Side-chain substitutions in a minibinder designed against DinB

The target was the damage-inducible protein DinB from Bacteroidota, possibly represented here by a single domain, and the binder was a miniprotein of 86 residues.

Target sequence: MTKQYFIELASYNIWANNIVISWLEKISEEQWNQPIVSSFGNIGATVLHIAGAEKVWLDRFEKVESPVWLPHVFKGGKEELIEIWKKASADLKTRMETFDENHLQDTLRIRRLNGEYNESAYFASFAHVFNHSTFHRGQIVTLLRQVGFTDVTSTDMLGYFRK

Starting binder sequence: GKPLSKEEKEKIIKLAMEFVKKNIKQKDKKALKIALKILKLVLKAYISPADAESIVEMIENALKNKMTPKQIEKMLRFRLAALDEE

Structure prediction before any mutation:
């Protein structure tokens, strides 16, 4: 497993996030806030969870002392949230590019949101953050259809890498 | 905080659903706002203030949009399962 592999996963993550964002920019505030039987209650809360996870994992990789969980503090609108999300995704790629490949097997110790400490290899944490975003992008597609937005396309990873 | 046990999650759901059933037909906006504040205080015994606020806002939105008690309960169960995600 190489640094280049994670740089490519980060690049895919940006590409897929930007496609999803293009859909989110077309829905109304009513659709963004529409309650849906789902993990986070609506599209906006689901996007906030994804952006929050990308940001908090970035902070952990950068050794920020007290990472902020965005869903606990964020009070802005859709446009501000999307800008935070885009920046977090771009910064994750920069972190993969600047990461010393010799440390991929090294242990990262983090404090979880619930206060417990966990340890995992860097490579596993990198894989986790991109897999987590992929999982929740799948939820957003389903939620978009449930609020009547049908102009969704594929974010299939092989479609990205086939170039 | 500590991870919630299964028993604690079920207790939160029971308390929240008692609130929902009592307030599903409430038309007095001031009375509903007071009841939501009380629910938030009850939830804070089990979860962080920020998570309690998030769940109360989700319930308020569900009530405003006339979700059924059964739909709200399912949504609460999904939300509590997601508390451990990051």
């Amino acid at each position: 497993m190489t640094k280049q592999y994670f740089i490519e996963l980060a690049s895919y993550n940006i590409w897929a996030n930007n496609i999803v964002i293009s859909w989110l920019e077309k829905i109304s505030e009513e659709q963004w806030n529409q309650p849906i039987v789902s993990s986070f209650g609506n599209i906006g809360a689901t996007v906030l969870h994804i952006a929050g996870a990308e940001k908090v994992w970035l902070d952990r990789f950068e050794k920020v002392e007290s990472p902020v969980w965005l869903p606990h503090v964020f009070k802005g609108g859709k446009e501000e949230l999307i800008e935070i999300w885009k920046k977090a995704s771009a910064d994750l790629k920069t972190r993969m590019e600047t990461f010393d490949e010799n440390h991929l097997q090294d242990t990262l110790r983090i404090r979880r949101l619930n206060g417990e400490y966990n340890e995992s290899a860097y490579f596993a944490s990198f894989a986790h953050v991109f897999n987590h975003s992929t999982f929740h992008r799948g939820q957003i597609v389903t939620l978009l259809r449930q609020v009547g937005f049908t102009d969704v396309t594929s974010t299939d990873m092989l479609g990205y890498f086939r170039k | 905080g500590k991870p919630l046990s299964k028993e604690e999650k079920e207790k939160i759901i029971k308390l929240a659903m008692e609130f929902v059933k009592k307030n599903i037909k409430q038309k007095d906006k001031k009375a509903l706002k007071i009841a939501l504040k009380i629910l938030k205080l009850v939830l804070k015994a089990y979860i962080s203030p920020a998570d309690a606020e998030s769940i109360v806002e989700m319930i308020e939105n569900a009530l405003k949009n006339k979700m059924t008690p059964k739909q709200i309960e399912k949504m609460l169960r999904f939300r509590l399962a997601a508390l451990d995600e990051e």

The site comprised the target's loop from P35 to G41, a region around H49, W57, R60 and the segment from R112 to E116, and a further contact at H72. In the starting model, the binder's third and fourth helices lay against the target loop, while its C-terminal tail reached toward H49 and R112. All structures were computed, and each effect was inferred by comparing predicted complexes rather than measured. Every candidate was built from the best design then available, termed the parent sequence, and judged against it.

1. With G to K at position 1 and M to L at position 67, affinity for the target was predicted to increase. Both residues lay in binder loops. K1 brushed the target's N114 and G115, as glycine had, and also approached E116, whose charge would complement lysine. L67 kept methionine's packing on target P35 but gave up V37, while the binder's M75 gained contact with target I36. The branched leucine may have let this nonpolar cluster settle differently, although neither substitution was tested alone. Both entered the parent sequence.

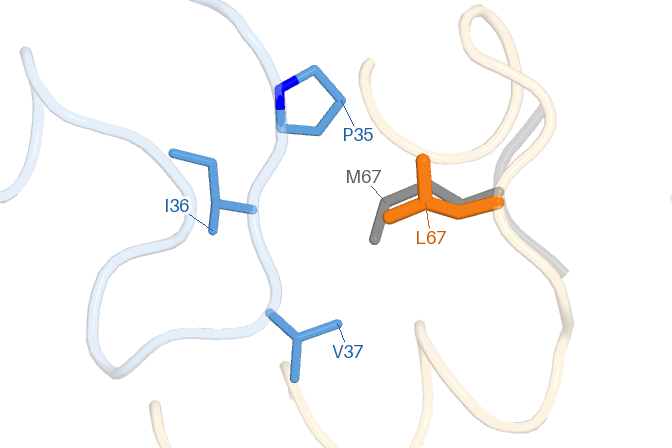
M to L at position 67 beside target P35, I36 and V37, with the old side chain gray, the new one orange and the target's residues blue, as in all close-ups. These views use one predicted model apiece and draw its polar contacts as dashes; a bond that most other predictions lack is treated as absent in the text.

2. Swapped into the parent sequence, M to T at position 58 and E to Q at position 85 greatly impaired predicted binding. In the binder's third helix, M58 had rested on target G41, where the lack of a side chain lets a long neighbor approach the backbone; the shorter threonine made no lasting contact. In the tail, Q85 lost glutamate's charge and its hydrogen bond to target H136. Binder R79 also left target F40. Either substitution could have been responsible, and neither was kept.

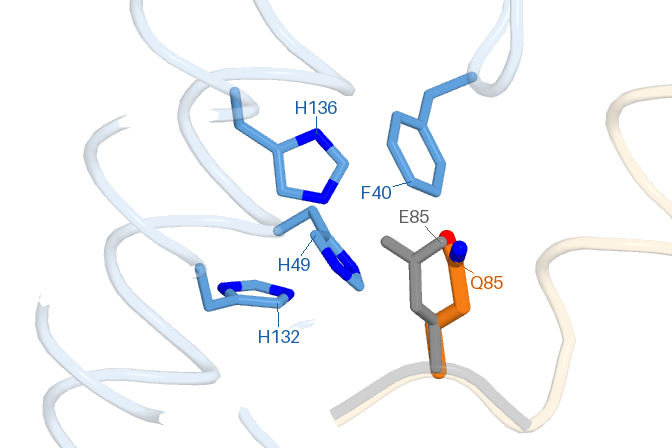
E to Q at position 85, with target F40, H49, H132 and H136.

3. Once S to V at position 48, L to M at position 67 and K to Q at position 74 were introduced, the modelled interaction persisted essentially unaltered. Binder residue 48 only grazed target H72 in either form. M67 still packed on target P35, although binder M75 lost I36, and Q74 in the fourth helix touched target V37 more lightly than lysine had. These positions appeared tolerant, and the return to methionine cast doubt on leucine as the sole source of the earlier gain. The parent sequence was retained.

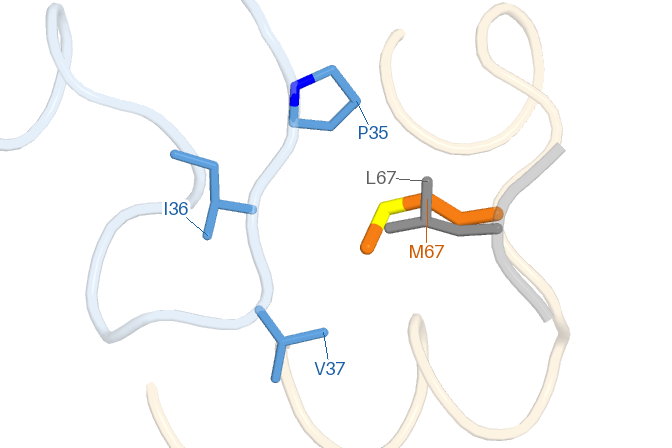
L to M at position 67, with target P35, I36 and V37.

4. The combination of M to Y at position 58, L to N at position 67 and K to R at position 74 was predicted to be highly unfavorable for binding. No reliable complex emerged, so the new contacts were unknown. The original residues had packed on target G41, P35 and V37, respectively. A rigid tyrosine may have fitted poorly against the glycine, and a polar asparagine would offer little to the proline ring. The candidate was discarded.

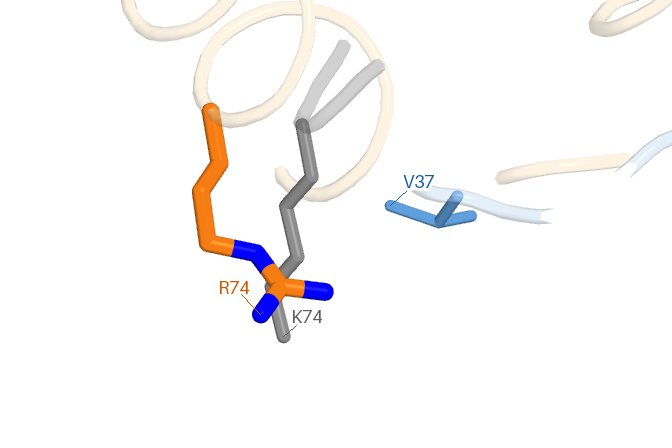
K to R at position 74, with target V37.

5. If F to T at position 78 and E to L at position 85 were engineered into the binder, the target was expected to find it a far looser partner. The binder could not be placed with confidence. F78, in the fourth helix, had covered target V37 and S38, a surface probably too broad for threonine. Leucine, meanwhile, could not reproduce the polar interaction of E85 with target H136. Neither substitution was carried forward.

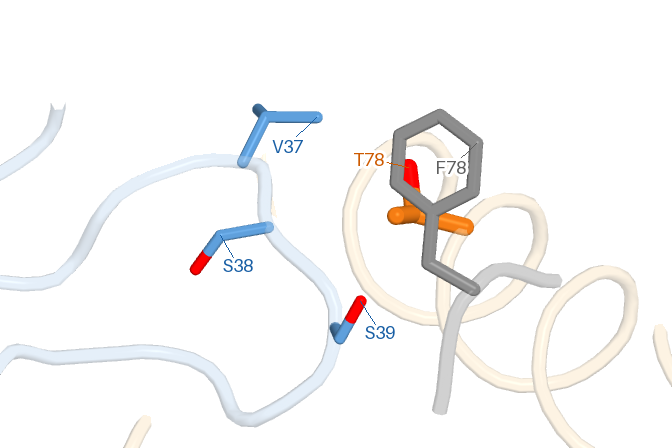
F to T at position 78, with target V37, S38 and S39.

6. In the event of E to Q at position 85 and E to F at position 86, predicted affinity fell sharply. Q85 hydrogen-bonded to target H49 instead of H136. The terminal E86 had formed salt bridges with target R60 and R112 and, through its backbone, hydrogen bonds with W57 and H128. F86 lost these and packed widely among target residues including A53, W57, W69 and L113. The added packing apparently could not compensate for removing both acidic side chains from the tail's end, and the parent sequence stood.

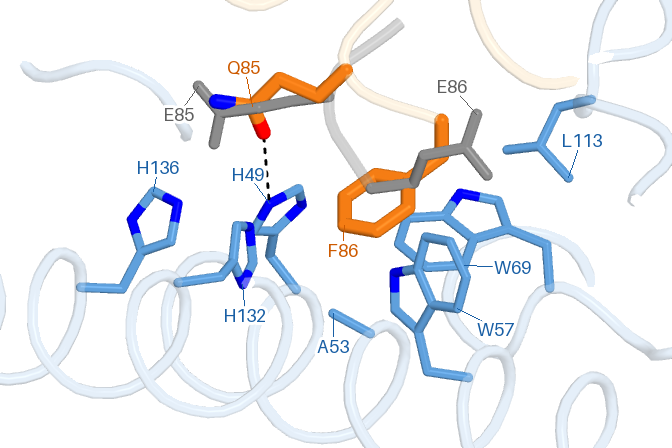
E to F at position 86 and E to Q at position 85, with target H49, A53, W57, W69, L113, H132 and H136.

7. Applied together, D to Q at position 51 and M to S at position 75 severely impaired modelled binding, leaving no trustworthy arrangement of the two chains. D51, in the binder's third helix, had hydrogen-bonded to and packed on target H72. M75, in the fourth, had spanned target I36, V37 and G41. Serine was probably too small and polar to fill that space, though the change at position 51 may also have contributed. The pair was set aside.

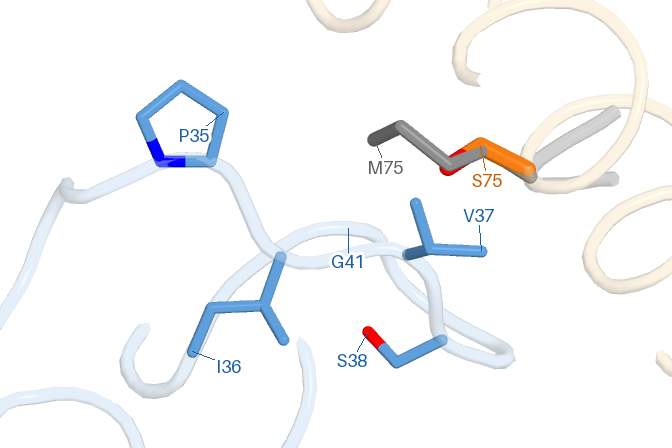
M to S at position 75, with target P35, I36, V37, S38 and G41.

8. Once D to T at position 51 and M to Q at position 75 were introduced, the predicted interaction weakened greatly. T51 lost the hydrogen bond to target H72 and scarcely reached it. Q75 hydrogen-bonded to the backbone of target I36 but lacked methionine's packing, and binder M58 and N61 lost their packing on target G41 and P35. Since glutamine approximates methionine in length, nonpolar character may have mattered here, but position 51 again confounded the comparison. The parent sequence was unchanged.

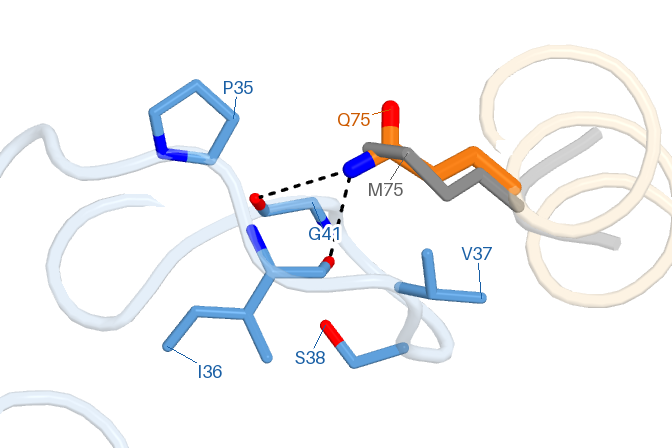
M to Q at position 75, with target P35, I36, V37, S38 and G41.

9. The pairing of R to I at position 79 and A to V at position 82 was computed to be strongly unfavorable for binding. Both lay in the binder's fourth helix, against target F40. Arginine's long side chain had packed on the ring, whereas isoleucine only skimmed it; V82 kept F40 and added S39. Binder E85 gained contacts with target H49 and H132, but packing on target H72, G41 and P35 was lost. Two β-branched residues may have shifted the helix and disturbed distant contacts. Neither was adopted.

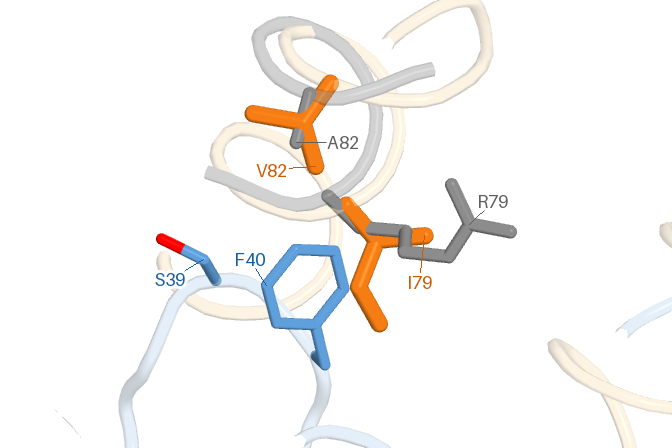
A to V at position 82 and R to I at position 79, with target S39 and F40.

10. With P to I at position 3 and F to L at position 78, the target was expected to find the binder an essentially unchanged partner. Near the binder's N-terminus, I3 only brushed target N114 and E116, on which proline had packed, and binder D51 lost some packing on target H72. L78 covered target V37 and S38 as phenylalanine had, suggesting that a sizeable nonpolar side chain sufficed without an aromatic ring. The parent sequence remained in place.

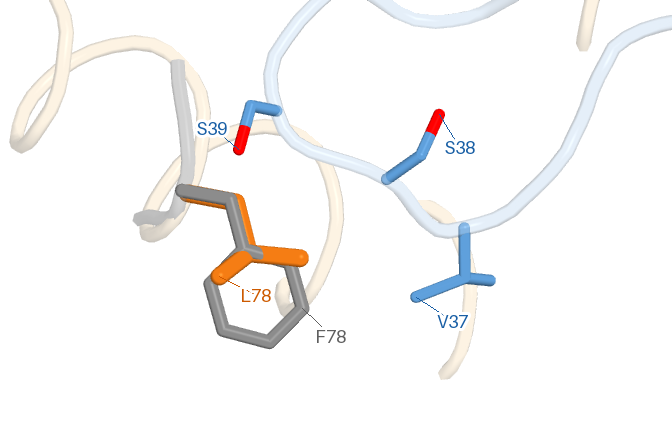
F to L at position 78, with target V37, S38 and S39.

11. In the event of R to L at position 79, E to T at position 85 and E to D at position 86, affinity was predicted to decrease steeply. No dependable binding mode was obtained. The substitutions affected residues that had engaged target F40, H136, and the R60 and R112 pair, respectively. Aspartate preserved the charge at position 86 but may have been too short to reach both arginines; the accompanying changes left this uncertain. The candidate was dropped.

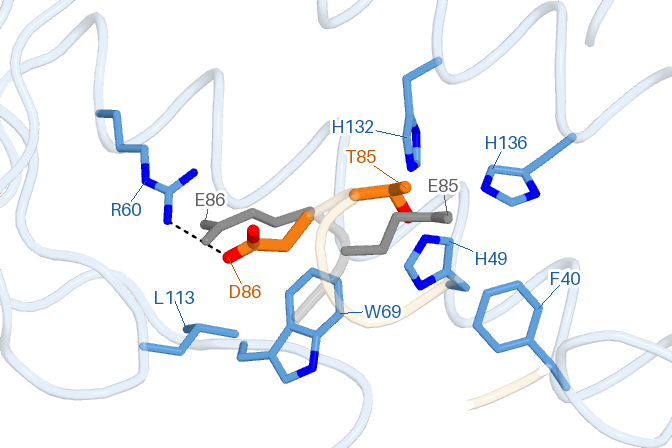
E to D at position 86 and E to T at position 85, with target F40, H49, R60, W69, L113, H132 and H136.

12. Swapped into the parent sequence, M to S at position 58, N to Y at position 61 and F to R at position 78 heavily impaired predicted binding, and the binder's placement became uncertain. Serine probably could not reach target G41, and arginine brought a charge toward nonpolar V37. N61, in the third helix, had hydrogen-bonded to the backbone of target N33 and packed on P35, where tyrosine may have been too bulky. None was retained.

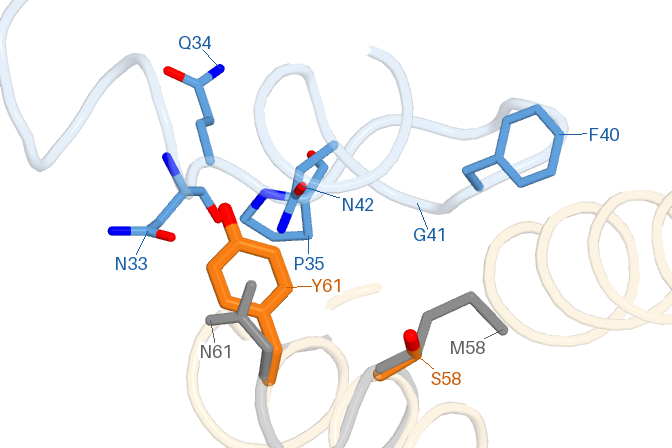
N to Y at position 61 and M to S at position 58, with the variant overlaid on the parent's pose beside target N33, Q34, P35, F40, G41 and N42.

13. Once M to R at position 58, E to A at position 85 and E to L at position 86 were introduced, the computed interaction weakened drastically. The prediction gave no credible complex to inspect. Arginine replaced the methionine that had rested on target G41, and the tail lost the side-chain carboxylates that had met target H136, R60 and R112. Poorer charge complementarity was a plausible cause, and the parent sequence was kept.

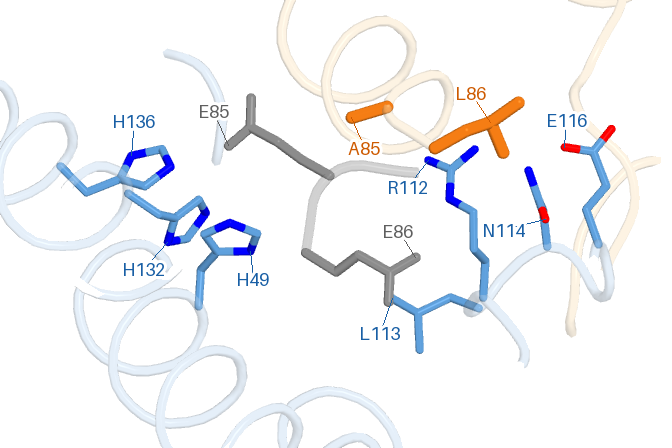
E to L at position 86 and E to A at position 85, with the variant overlaid on the parent's pose beside target H49, R112, L113, N114, E116, H132 and H136.

14. The combination of A to E at position 50 and N to S at position 61 was predicted to be favorable for binding. Both lay in the binder's third helix. E50 packed on target H72, as alanine had, while S61 lost the hydrogen bond to N33 and only lightly touched P35. The salt bridge between binder E53 and target K75 also disappeared. These contacts did not explain the gain, although an acid near H72 or less bulk near P35 might have helped. Both substitutions joined the parent sequence.

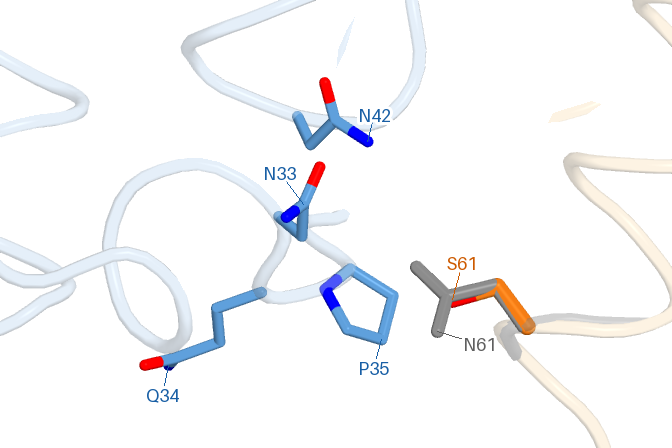
N to S at position 61, with target N33, Q34, P35 and N42.

15. If A to E at position 62 and R to K at position 79 were engineered into the binder, the target was expected to find it a much looser partner. The modelled orientation was unreliable. Binder A62, in the third helix, had lain at the edge of target P35, where a larger, charged residue may not have fitted. Lysine preserved the charge of R79 but lacked its flat guanidinium group, which may have suited target F40. The candidate was not carried forward.

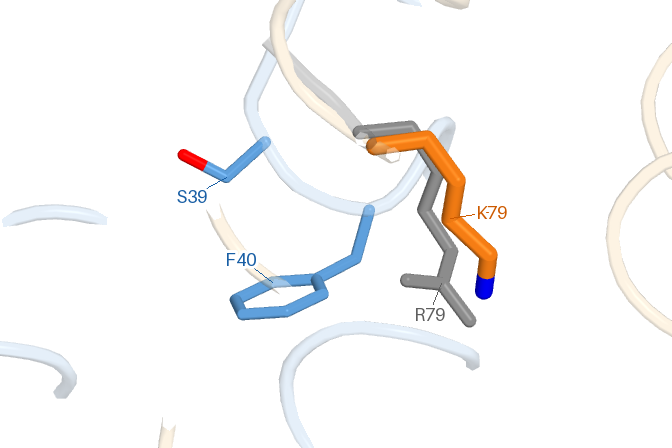
R to K at position 79, with target S39 and F40.

16. With K to Q at position 74, F to L at position 78 and E to D at position 85, predicted affinity increased. Q74 loosened its contact with target V37, while L78 maintained packing on V37 and S38. In this parent sequence, E85 had hydrogen-bonded to target H49, H132 and H136; D85 lost those bonds and merely grazed H49, W69 and L113. The contacts therefore offered no evident reason for the gain. The first two substitutions had appeared in neutral candidates, which hinted at a benefit from the shorter acid without isolating it. All three were adopted.

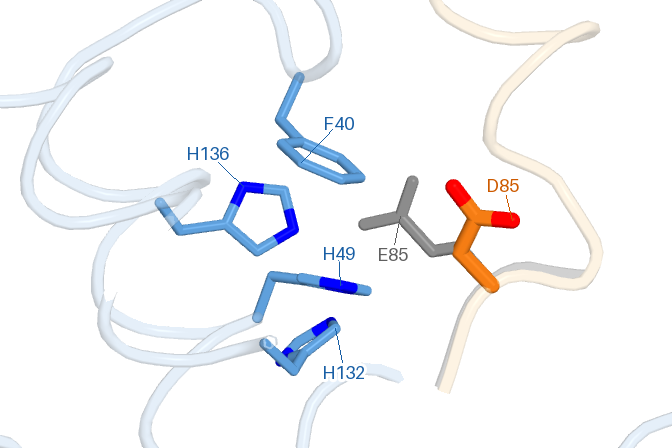
E to D at position 85, with target F40, H49, H132 and H136.

This last candidate was the best overall, differing from the start at K1, E50, S61, L67, Q74, L78 and D85. Its interface was modelled with confidence, and its predicted binding was far better than that of the starting design.

Final binder sequence: KKPLSKEEKEKIIKLAMEFVKKNIKQKDKKALKIALKILKLVLKAYISPEDAESIVEMIESALKNKLTPKQIEQMLRLRLAALDDE

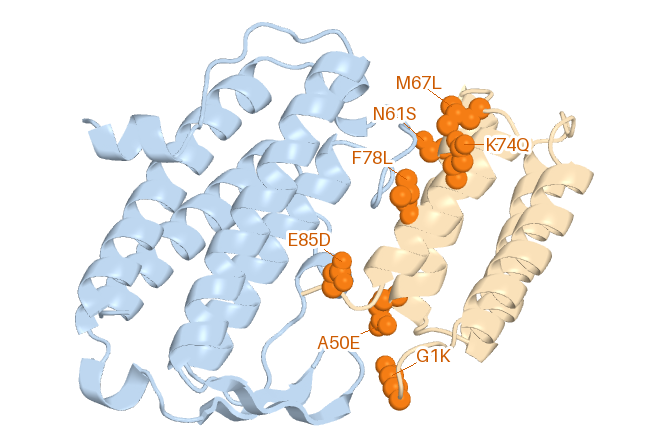
The whole final complex, with the target pale blue, the binder pale orange and the side chains that differ from the start as orange spheres.

The predictions favored a binder that covered the target's loop from P35 to G41 with nonpolar surface: methionine at binder positions 58 and 75, leucine or methionine at 67, and leucine or phenylalanine at 78. They also favored R79 and a small A82 against target F40, D51 beside target H72, and an acidic tail in which E86 bridged target R60 and R112. Position 85 accommodated either acid, and its hydrogen bonds to the histidines appeared dispensable. Binder positions 3, 48 and 74 tolerated some variation. Because substitutions always came in groups, these preferences remained inferences. The changes to avoid, on this computed evidence, were small or polar replacements for the nonpolar residues on the target loop, added bulk at binder positions 58, 61 and 62, replacement of R79, and loss of negative charge from the tail.